User: An arginine sits right beside an aspartate in a loop of my target, an ArsR family transcriptional regulator from a Bacteroidota bacterium. The binder is an antibody Fv.

Target: MNTHTSIPKVQIAMEKCGYQSLHLMDDPDKLKRVARLMKTVGHPSRILIIDLLLEQDRLPVKDIYEAVDISQSSASQHLKALEDVGILISEREGKHICYMIQNNQVRNLLGCVTACTDC

Starting Fv: VH: QVQLVQSGGEVKKPGASVKVSCKASGYGSTSGQSSWVRQAPGQGLEWMGWIALRYRIINYEQKFQGRVTMTTDTSTGTAYMELRSLTSDDTAVYYCAREVQQPEPPTGIIGLDVWGQGTTVTVSS VL: DIQLTQSPDSLAVSLGERATINCKSSQSLDGTTSGIKRLAWYQQKPGQPPKLLIYWASNRASGVPDRFSGSGSGTDFTLTISSLQAEDVAVYYCQQDSVDPWTFGGGTKVDIK

Backbone model:
Amino acid sequence: MNTHTSIPKVQIAMEKCGYQSLHLMDDPDKLKRVARLMKTVGHPSRILIIDLLLEQDRLPVKDIYEAVDISQSSASQHLKALEDVGILISEREGKHICYMIQNNQVRNLLGCVTACTDC
Amino acid sequence: QVQLVQSGGEVKKPGASVKVSCKASGYGSTSGQSSWVRQAPGQGLEWMGWIALRYRIINYEQKFQGRVTMTTDTSTGTAYMELRSLTSDDTAVYYCAREVQQPEPPTGIIGLDVWGQGTTVTVSS
Amino acid sequence: DIQLTQSPDSLAVSLGERATINCKSSQSLDGTTSGIKRLAWYQQKPGQPPKLLIYWASNRASGVPDRFSGSGSGTDFTLTISSLQAEDVAVYYCQQDSVDPWTFGGGTKVDIK
Repeated sequence: MNTHTSIPKVQIAMEKCGYQSLHLMDDPDKLKRVARLMKTVGHPSRILIIDLLLEQDRLPVKDIYEAVDISQSSASQHLKALEDVGILISEREGKHICYMIQNNQVRNLLGCVTACTDC
Repeated sequence: QVQLVQSGGEVKKPGASVKVSCKASGYGSTSGQSSWVRQAPGQGLEWMGWIALRYRIINYEQKFQGRVTMTTDTSTGTAYMELRSLTSDDTAVYYCAREVQQPEPPTGIIGLDVWGQGTTVTVSS
Repeated sequence: DIQLTQSPDSLAVSLGERATINCKSSQSLDGTTSGIKRLAWYQQKPGQPPKLLIYWASNRASGVPDRFSGSGSGTDFTLTISSLQAEDVAVYYCQQDSVDPWTFGGGTKVDIK
């Protein structure tokens, strides 16, 4: 009888994120979209913006760049990049443009990545 | 669930200040926003503003701008609202409240789901 | 600022009968991109804090009986209590979070006839 051993903390976190092959070699166009998404999210300021909006829901651009402590021009570039890949959406609320999370799956993505780094 | 306990009622003279505390406990108590709403006797609900718990984001309703200061102490999970230059028109019950987010799509803040018990502030000479 | 006008100011309804409360906004509360109708309903009993009943115009909050329903879009919204119970005697407020500053309606008092 094989003895059961404890699953390492890293392995438990990865099991929560799924281990199934996505067969991306069979879909080159999807592979490119996945790579672009990952590259876009892989920036410290963009991760902080996503984390901020996951907590605060929706904010005008001024609140975003002040909270993340970046320039207005940098924030505009990051927000546009995140919107272009479908992570954020913008909406006019009175005289302000506000950003919010469009793709709820980014919550799962950051959760999984964060769990992996805690190992 | 987040639970909110406010400081006790206070009697103040005109011109004084009052500082109401709102201690949060439970899961999620250190994240999101702390909102403040007041209600004068026999009157409706009046929005005062909100403060983010982990970010430097504050929104004051314009009529209170300059008289109100909202702060947080993340080490204790406590939010504070200070109202200065009190008049009899400031006699009210002051509530803190927290929004909740719906985790299922479409996600987002659904409203003020958790409320403190209220703090009665009476301003009289 | 968005103004919310509730009607009627007060309402007396027999037990088991339908109560209908209206809220009219000075501008649309619909998210132009998200489609979310940013109108909530709160119940407040004497000596108690408000309680969230309905969010995004029509969704019941957790633990709210199914006799409470919300409807509407744009500028016109309705709260319906399909079969009024004794414990439903309260003041009801609509609230918008579409545009800062967030605002409340003036309230509607519901009593048993």

How do they fit together?

Reply: That arginine is R58, numbering sequentially along each chain. The light chain meets it and the nearby target strand at I89 to E93. The heavy chain covers target E55, Q56 and D57, reaching out to D63 and N104. All structures and effects on binding here are a prediction model's presumably reasonable guesses, not measurements.

User: What happens with heavy S31T and G108D?

Reply: Heavy S31 rests against target E55, and heavy G108 grazes target D57. Predicted binding is sharply reduced, with no reliable pose. An aspartate near D57 may be repelled, though the threonine could also be responsible.

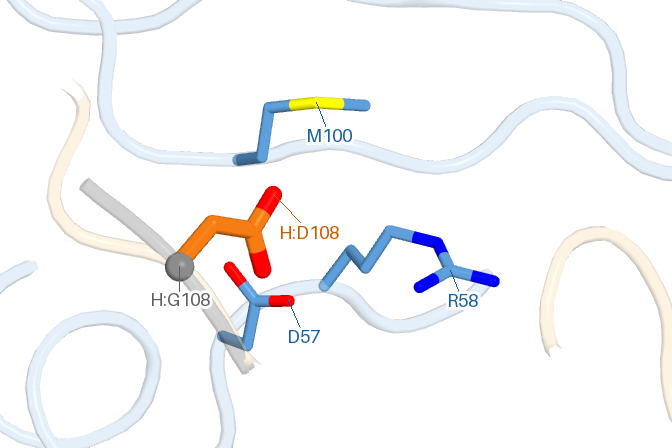
Heavy G108D overlaid on the parent's pose near target D57, R58 and M100, with old side chains gray, new ones orange and target residues blue. In every panel, a dashed line is a polar contact in that particular model; the text follows the consensus of the predictions, so the two can differ.

User: How about heavy S34A and G108Y with light R38Y?

Reply: Heavy S34 has no lasting contact, heavy G108 skims target D57, and light R38 lies against target R58 despite their like charges. Predicted binding is essentially unchanged, so the parent sequence stays.

Heavy Y108 packs against target D57 and I101 and hydrogen-bonds to the I101 backbone. Light Y38 packs against target R58 and E91, hydrogen-bonding to the latter. However, the pose shifts, and the heavy chain loses contacts with target L54 and N104. Gains and losses plausibly cancel.

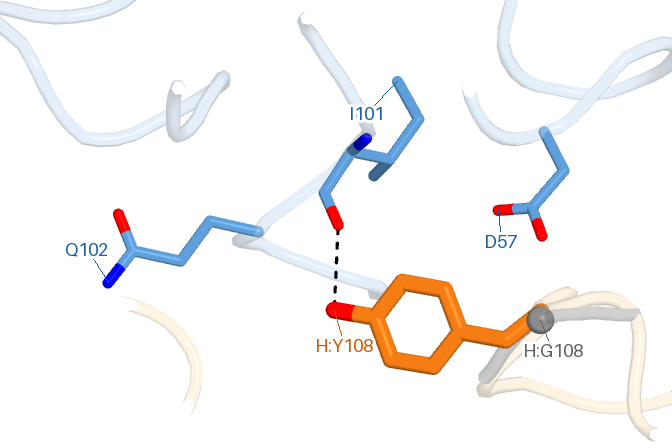
Heavy G108Y with target D57, I101 and Q102.

User: And light R38I alone?

Reply: This replaces the arginine lying against target R58. Predicted binding is greatly reduced, and no convincing pose emerges. Removing a like charge is evidently not enough. A short, branched side chain may lack the reach and flat surface that arginine and tyrosine offer.

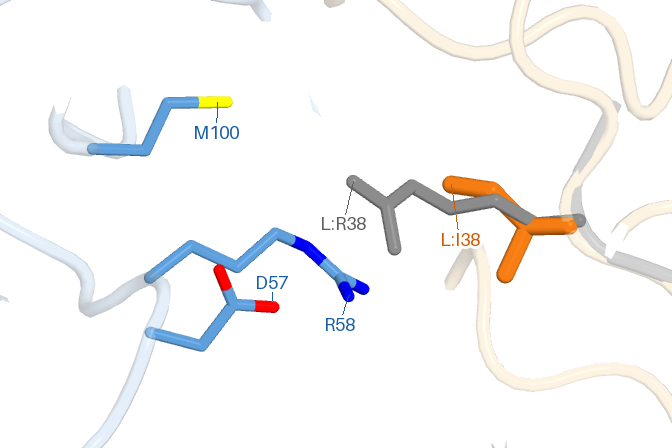
Light R38I overlaid on the parent's pose, with target D57, R58 and M100.

User: What about heavy R54E with light G31N?

Reply: Heavy R54 brushes target E55, and light G31 brushes target E91. The pair leaves predicted binding much reduced and the pose uncertain. Putting a negative charge beside E55 is a likely cause, but the asparagine's effect cannot be separated from it.

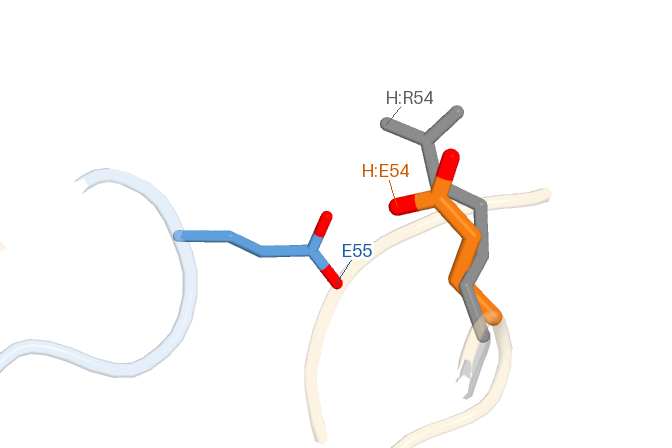
Heavy R54E overlaid on the parent's pose, beside target E55.

User: What do heavy P103Y and G108A do?

Reply: The backbone of heavy P103 hydrogen-bonds to target N104, while heavy G108 just reaches target D57. Predicted binding is heavily reduced. Without a trustworthy pose, the contacts cannot explain why, though either mutation might reshape CDR-H3.

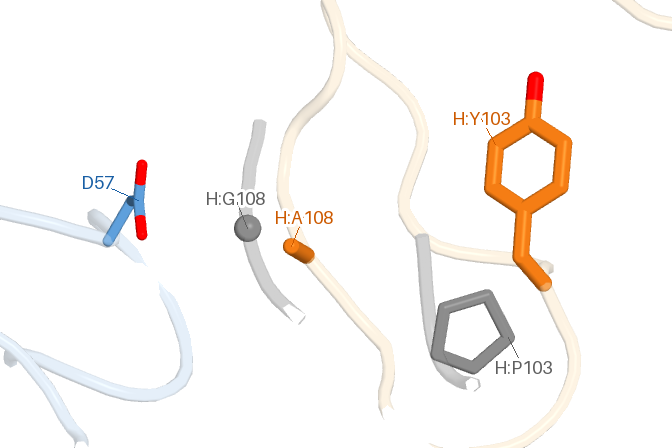
Heavy P103Y and G108A overlaid on the parent's pose, near target D57.

User: Suppose I combine light G31R, S34G and V99G?

Reply: Light G31 grazes target E91, light S34 hydrogen-bonds to it, and light V99 packs against target E93. Again predicted binding is strongly reduced, with no dependable pose. The glycines remove side chains that meet the strand, and the arginine may repel target R58. Any of these could matter.

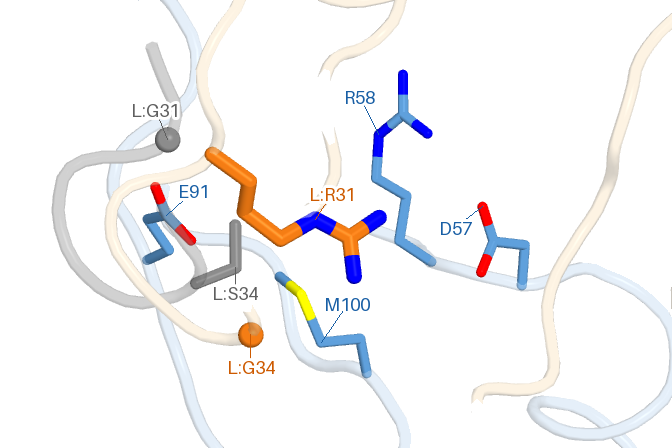
Light G31R and S34G with target D57, R58, E91 and M100.

User: What about light R38G?

Reply: This takes away the side chain resting on target R58. The result is greatly reduced predicted binding and no settled pose. Together with the isoleucine variant, it suggests that a large side chain here supports the interface or the shape of CDR-L1.

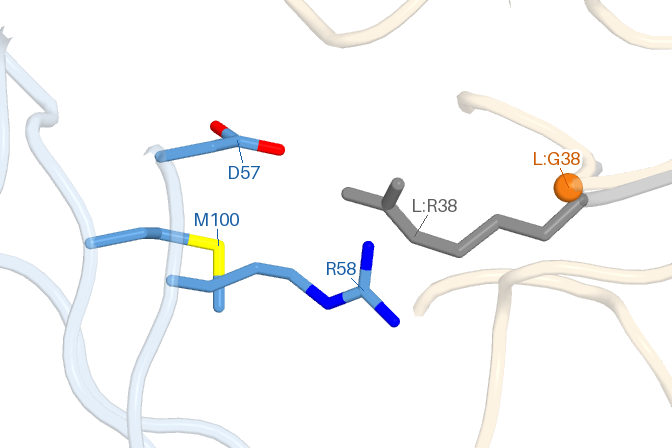
Light R38G overlaid on the parent's pose, with target D57, R58 and M100.

User: And light D100Y?

Reply: Light D100, in CDR-L3, makes no sustained contact with the target. Predicted binding is improved, and this variant becomes the parent sequence. The tyrosine has no sustained contact either, so the contacts leave the gain unexplained.

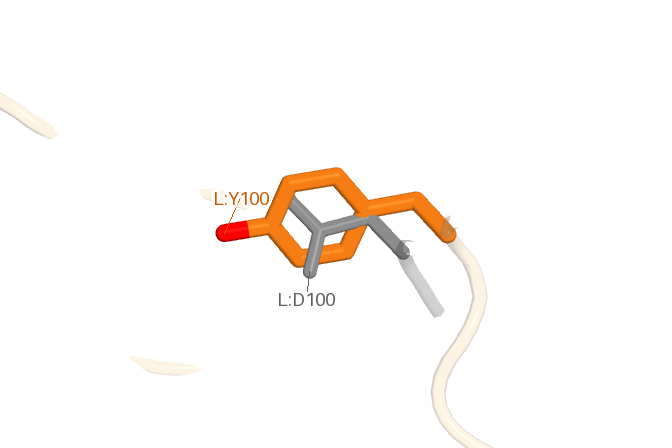
Light D100Y, with no target residue close enough to draw.

User: How do heavy N59K and light G31Y fare?

Reply: Heavy N59 has no regular partner, and light G31 only skims target E91. Together the mutations give improved predicted binding, and both enter the parent sequence.

Heavy K59 forms a salt bridge with target D63. Light Y31 hydrogen-bonds to target R58 and E93 and packs against E91, E93 and M100, while light R38 stops packing on R58. Tyrosine seems suited to this mixed patch, since its ring covers nonpolar atoms and its hydroxyl can partner either charge. Neither mutation can take sole credit.

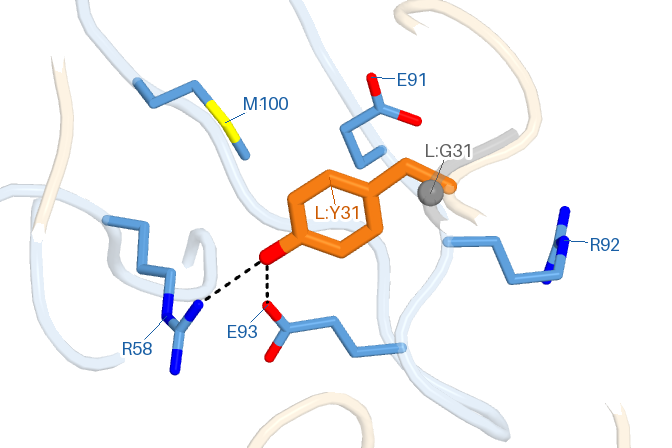
Light G31Y with target R58, E91, R92, E93 and M100.

User: What about heavy Q101N and T107S?

Reply: Heavy Q101 hydrogen-bonds to the backbone of target L54, and heavy T107 leans on target N104. Predicted binding is about the same, and neither mutation is kept. Heavy N101 preserves the hydrogen bond, while heavy S107 only brushes target I101. Either amide apparently serves, and the threonine's packing seems dispensable.

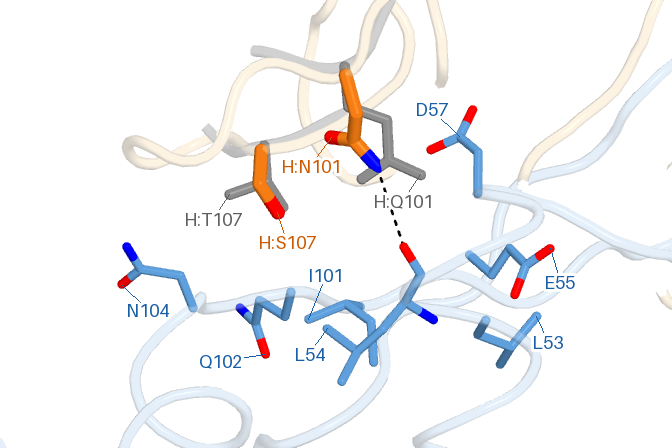
Heavy Q101N and T107S with target L54, E55, D57, I101 and N104.

User: And heavy P103G and T107S with light T32E?

Reply: Heavy P103 now only grazes target N104, heavy T107 packs against it, and the backbone of light T32 hydrogen-bonds to target E91. This combination improves predicted binding and becomes the parent sequence.

Heavy G103 still grazes N104, heavy S107 hydrogen-bonds to target D57, and light E32 keeps the backbone bond. Glycine may let the loop bring the serine toward D57, but the individual contributions are unresolved.

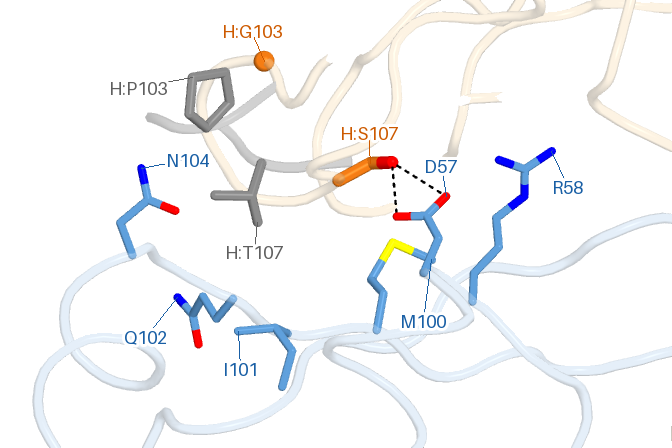
Heavy T107S and P103G with target D57, R58, I101 and N104.

User: What does heavy G108Y do by itself?

Reply: In this parent sequence, heavy G108 makes a backbone hydrogen bond to target D57. Predicted binding is effectively unchanged, so glycine stays. The tyrosine loses that bond and merely brushes target N104, while heavy E99 comes close to the like-charged D57. There seems to be room for a ring, but no net benefit.

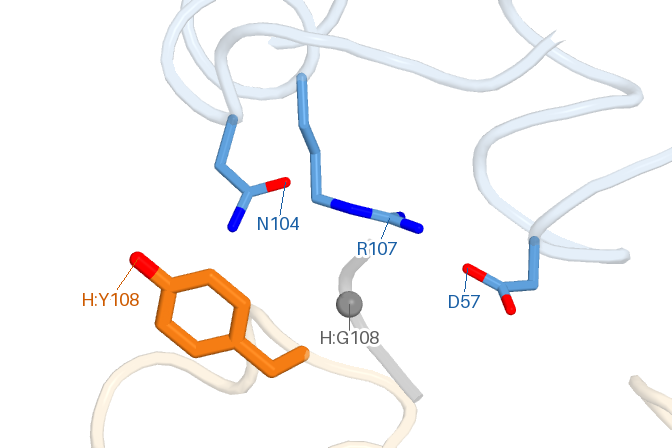
Heavy G108Y with target D57, N104 and R107.

User: How about heavy I109N?

Reply: Heavy I109 packs against target D57. With asparagine, predicted binding is improved, and the mutation joins the parent sequence. Heavy N109 keeps the packing and adds a hydrogen bond to D57 through its own backbone. A polar side chain may sit more comfortably beside the carboxylate and help position the loop.

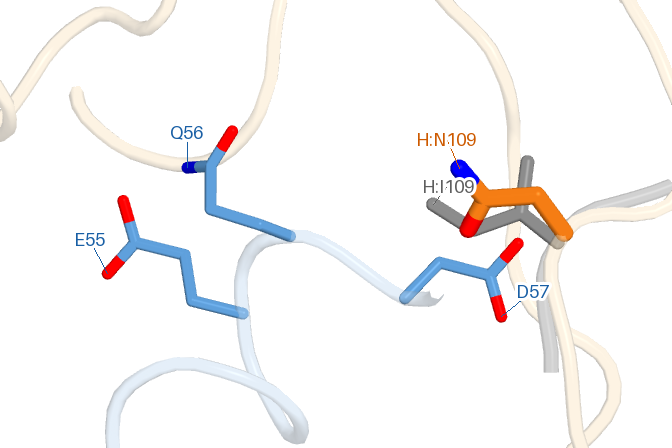
Heavy I109N with target E55, Q56 and D57.

User: And light Y31E?

Reply: Light Y31 hydrogen-bonds to target R58 and E93 and lies against E91, E93 and M100. Predicted binding is sharply reduced, so tyrosine stays.

The glutamate gains a salt bridge with R58, but it sits near the negative E91 and E93 and no longer packs on E93 or M100. Heavy Q33 loses its hydrogen bonds to target Q56, and heavy R54 its packing on target E55. New heavy-chain contacts with target A67 and N104 do not compensate. Repulsion and the missing ring probably outweigh the salt bridge.

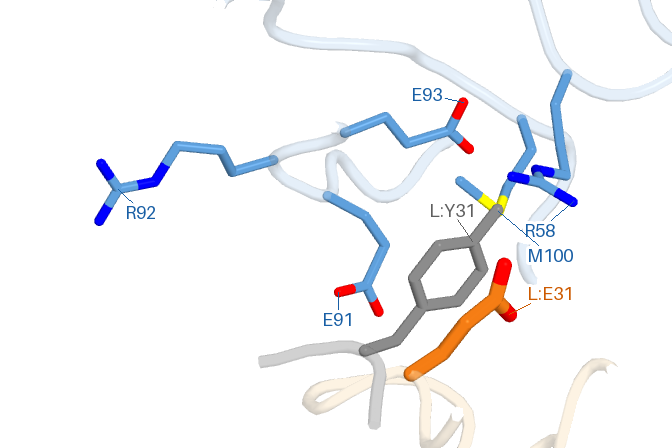
Light Y31E with target R58, E91, R92, E93 and M100.

User: Which design comes out best, and what does this target want?

Reply: The best carries heavy N59K, P103G, T107S and I109N with light G31Y, T32E and D100Y. Its predicted binding is greatly improved over the start, and its modelled interface is confident.

Best design: VH: QVQLVQSGGEVKKPGASVKVSCKASGYGSTSGQSSWVRQAPGQGLEWMGWIALRYRIIKYEQKFQGRVTMTTDTSTGTAYMELRSLTSDDTAVYYCAREVQQGEPPSGNIGLDVWGQGTTVTVSS VL: DIQLTQSPDSLAVSLGERATINCKSSQSLDYETSGIKRLAWYQQKPGQPPKLLIYWASNRASGVPDRFSGSGSGTDFTLTISSLQAEDVAVYYCQQDSVYPWTFGGGTKVDIK

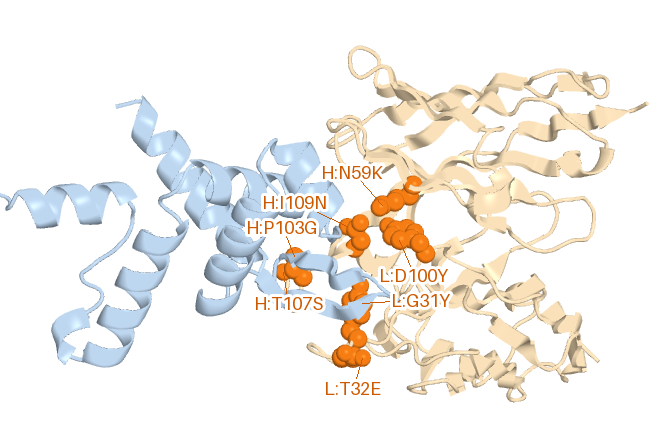
The whole final complex, with the target pale blue, the binder pale orange and side chains that differ from the start as orange spheres.

Around target R58 and the adjoining strand, the predictions favor tyrosine at light 31 and a large side chain at light 38. Light T33, S34 and V99 line the strand, while light D97 and E32 form salt bridges with target R58 and R92. Tyrosine is also favored at light 100, for unclear reasons.

On the heavy chain, G32, Q33, R54 and Y55 hold target E55 and Q56. The favored designs have lysine at heavy 59 facing target D63, an amide at heavy 101 for the L54 backbone, and asparagine at heavy 109 beside D57. Small residues at heavy 103 and 107 are favored as part of a combination.

The predictions argue against glutamate at light 31 and isoleucine or glycine at light 38. More tentatively, since these mutations come in combinations, avoid acidic side chains facing target E55 or D57, and avoid stripping away the side chains that meet E91 and E93.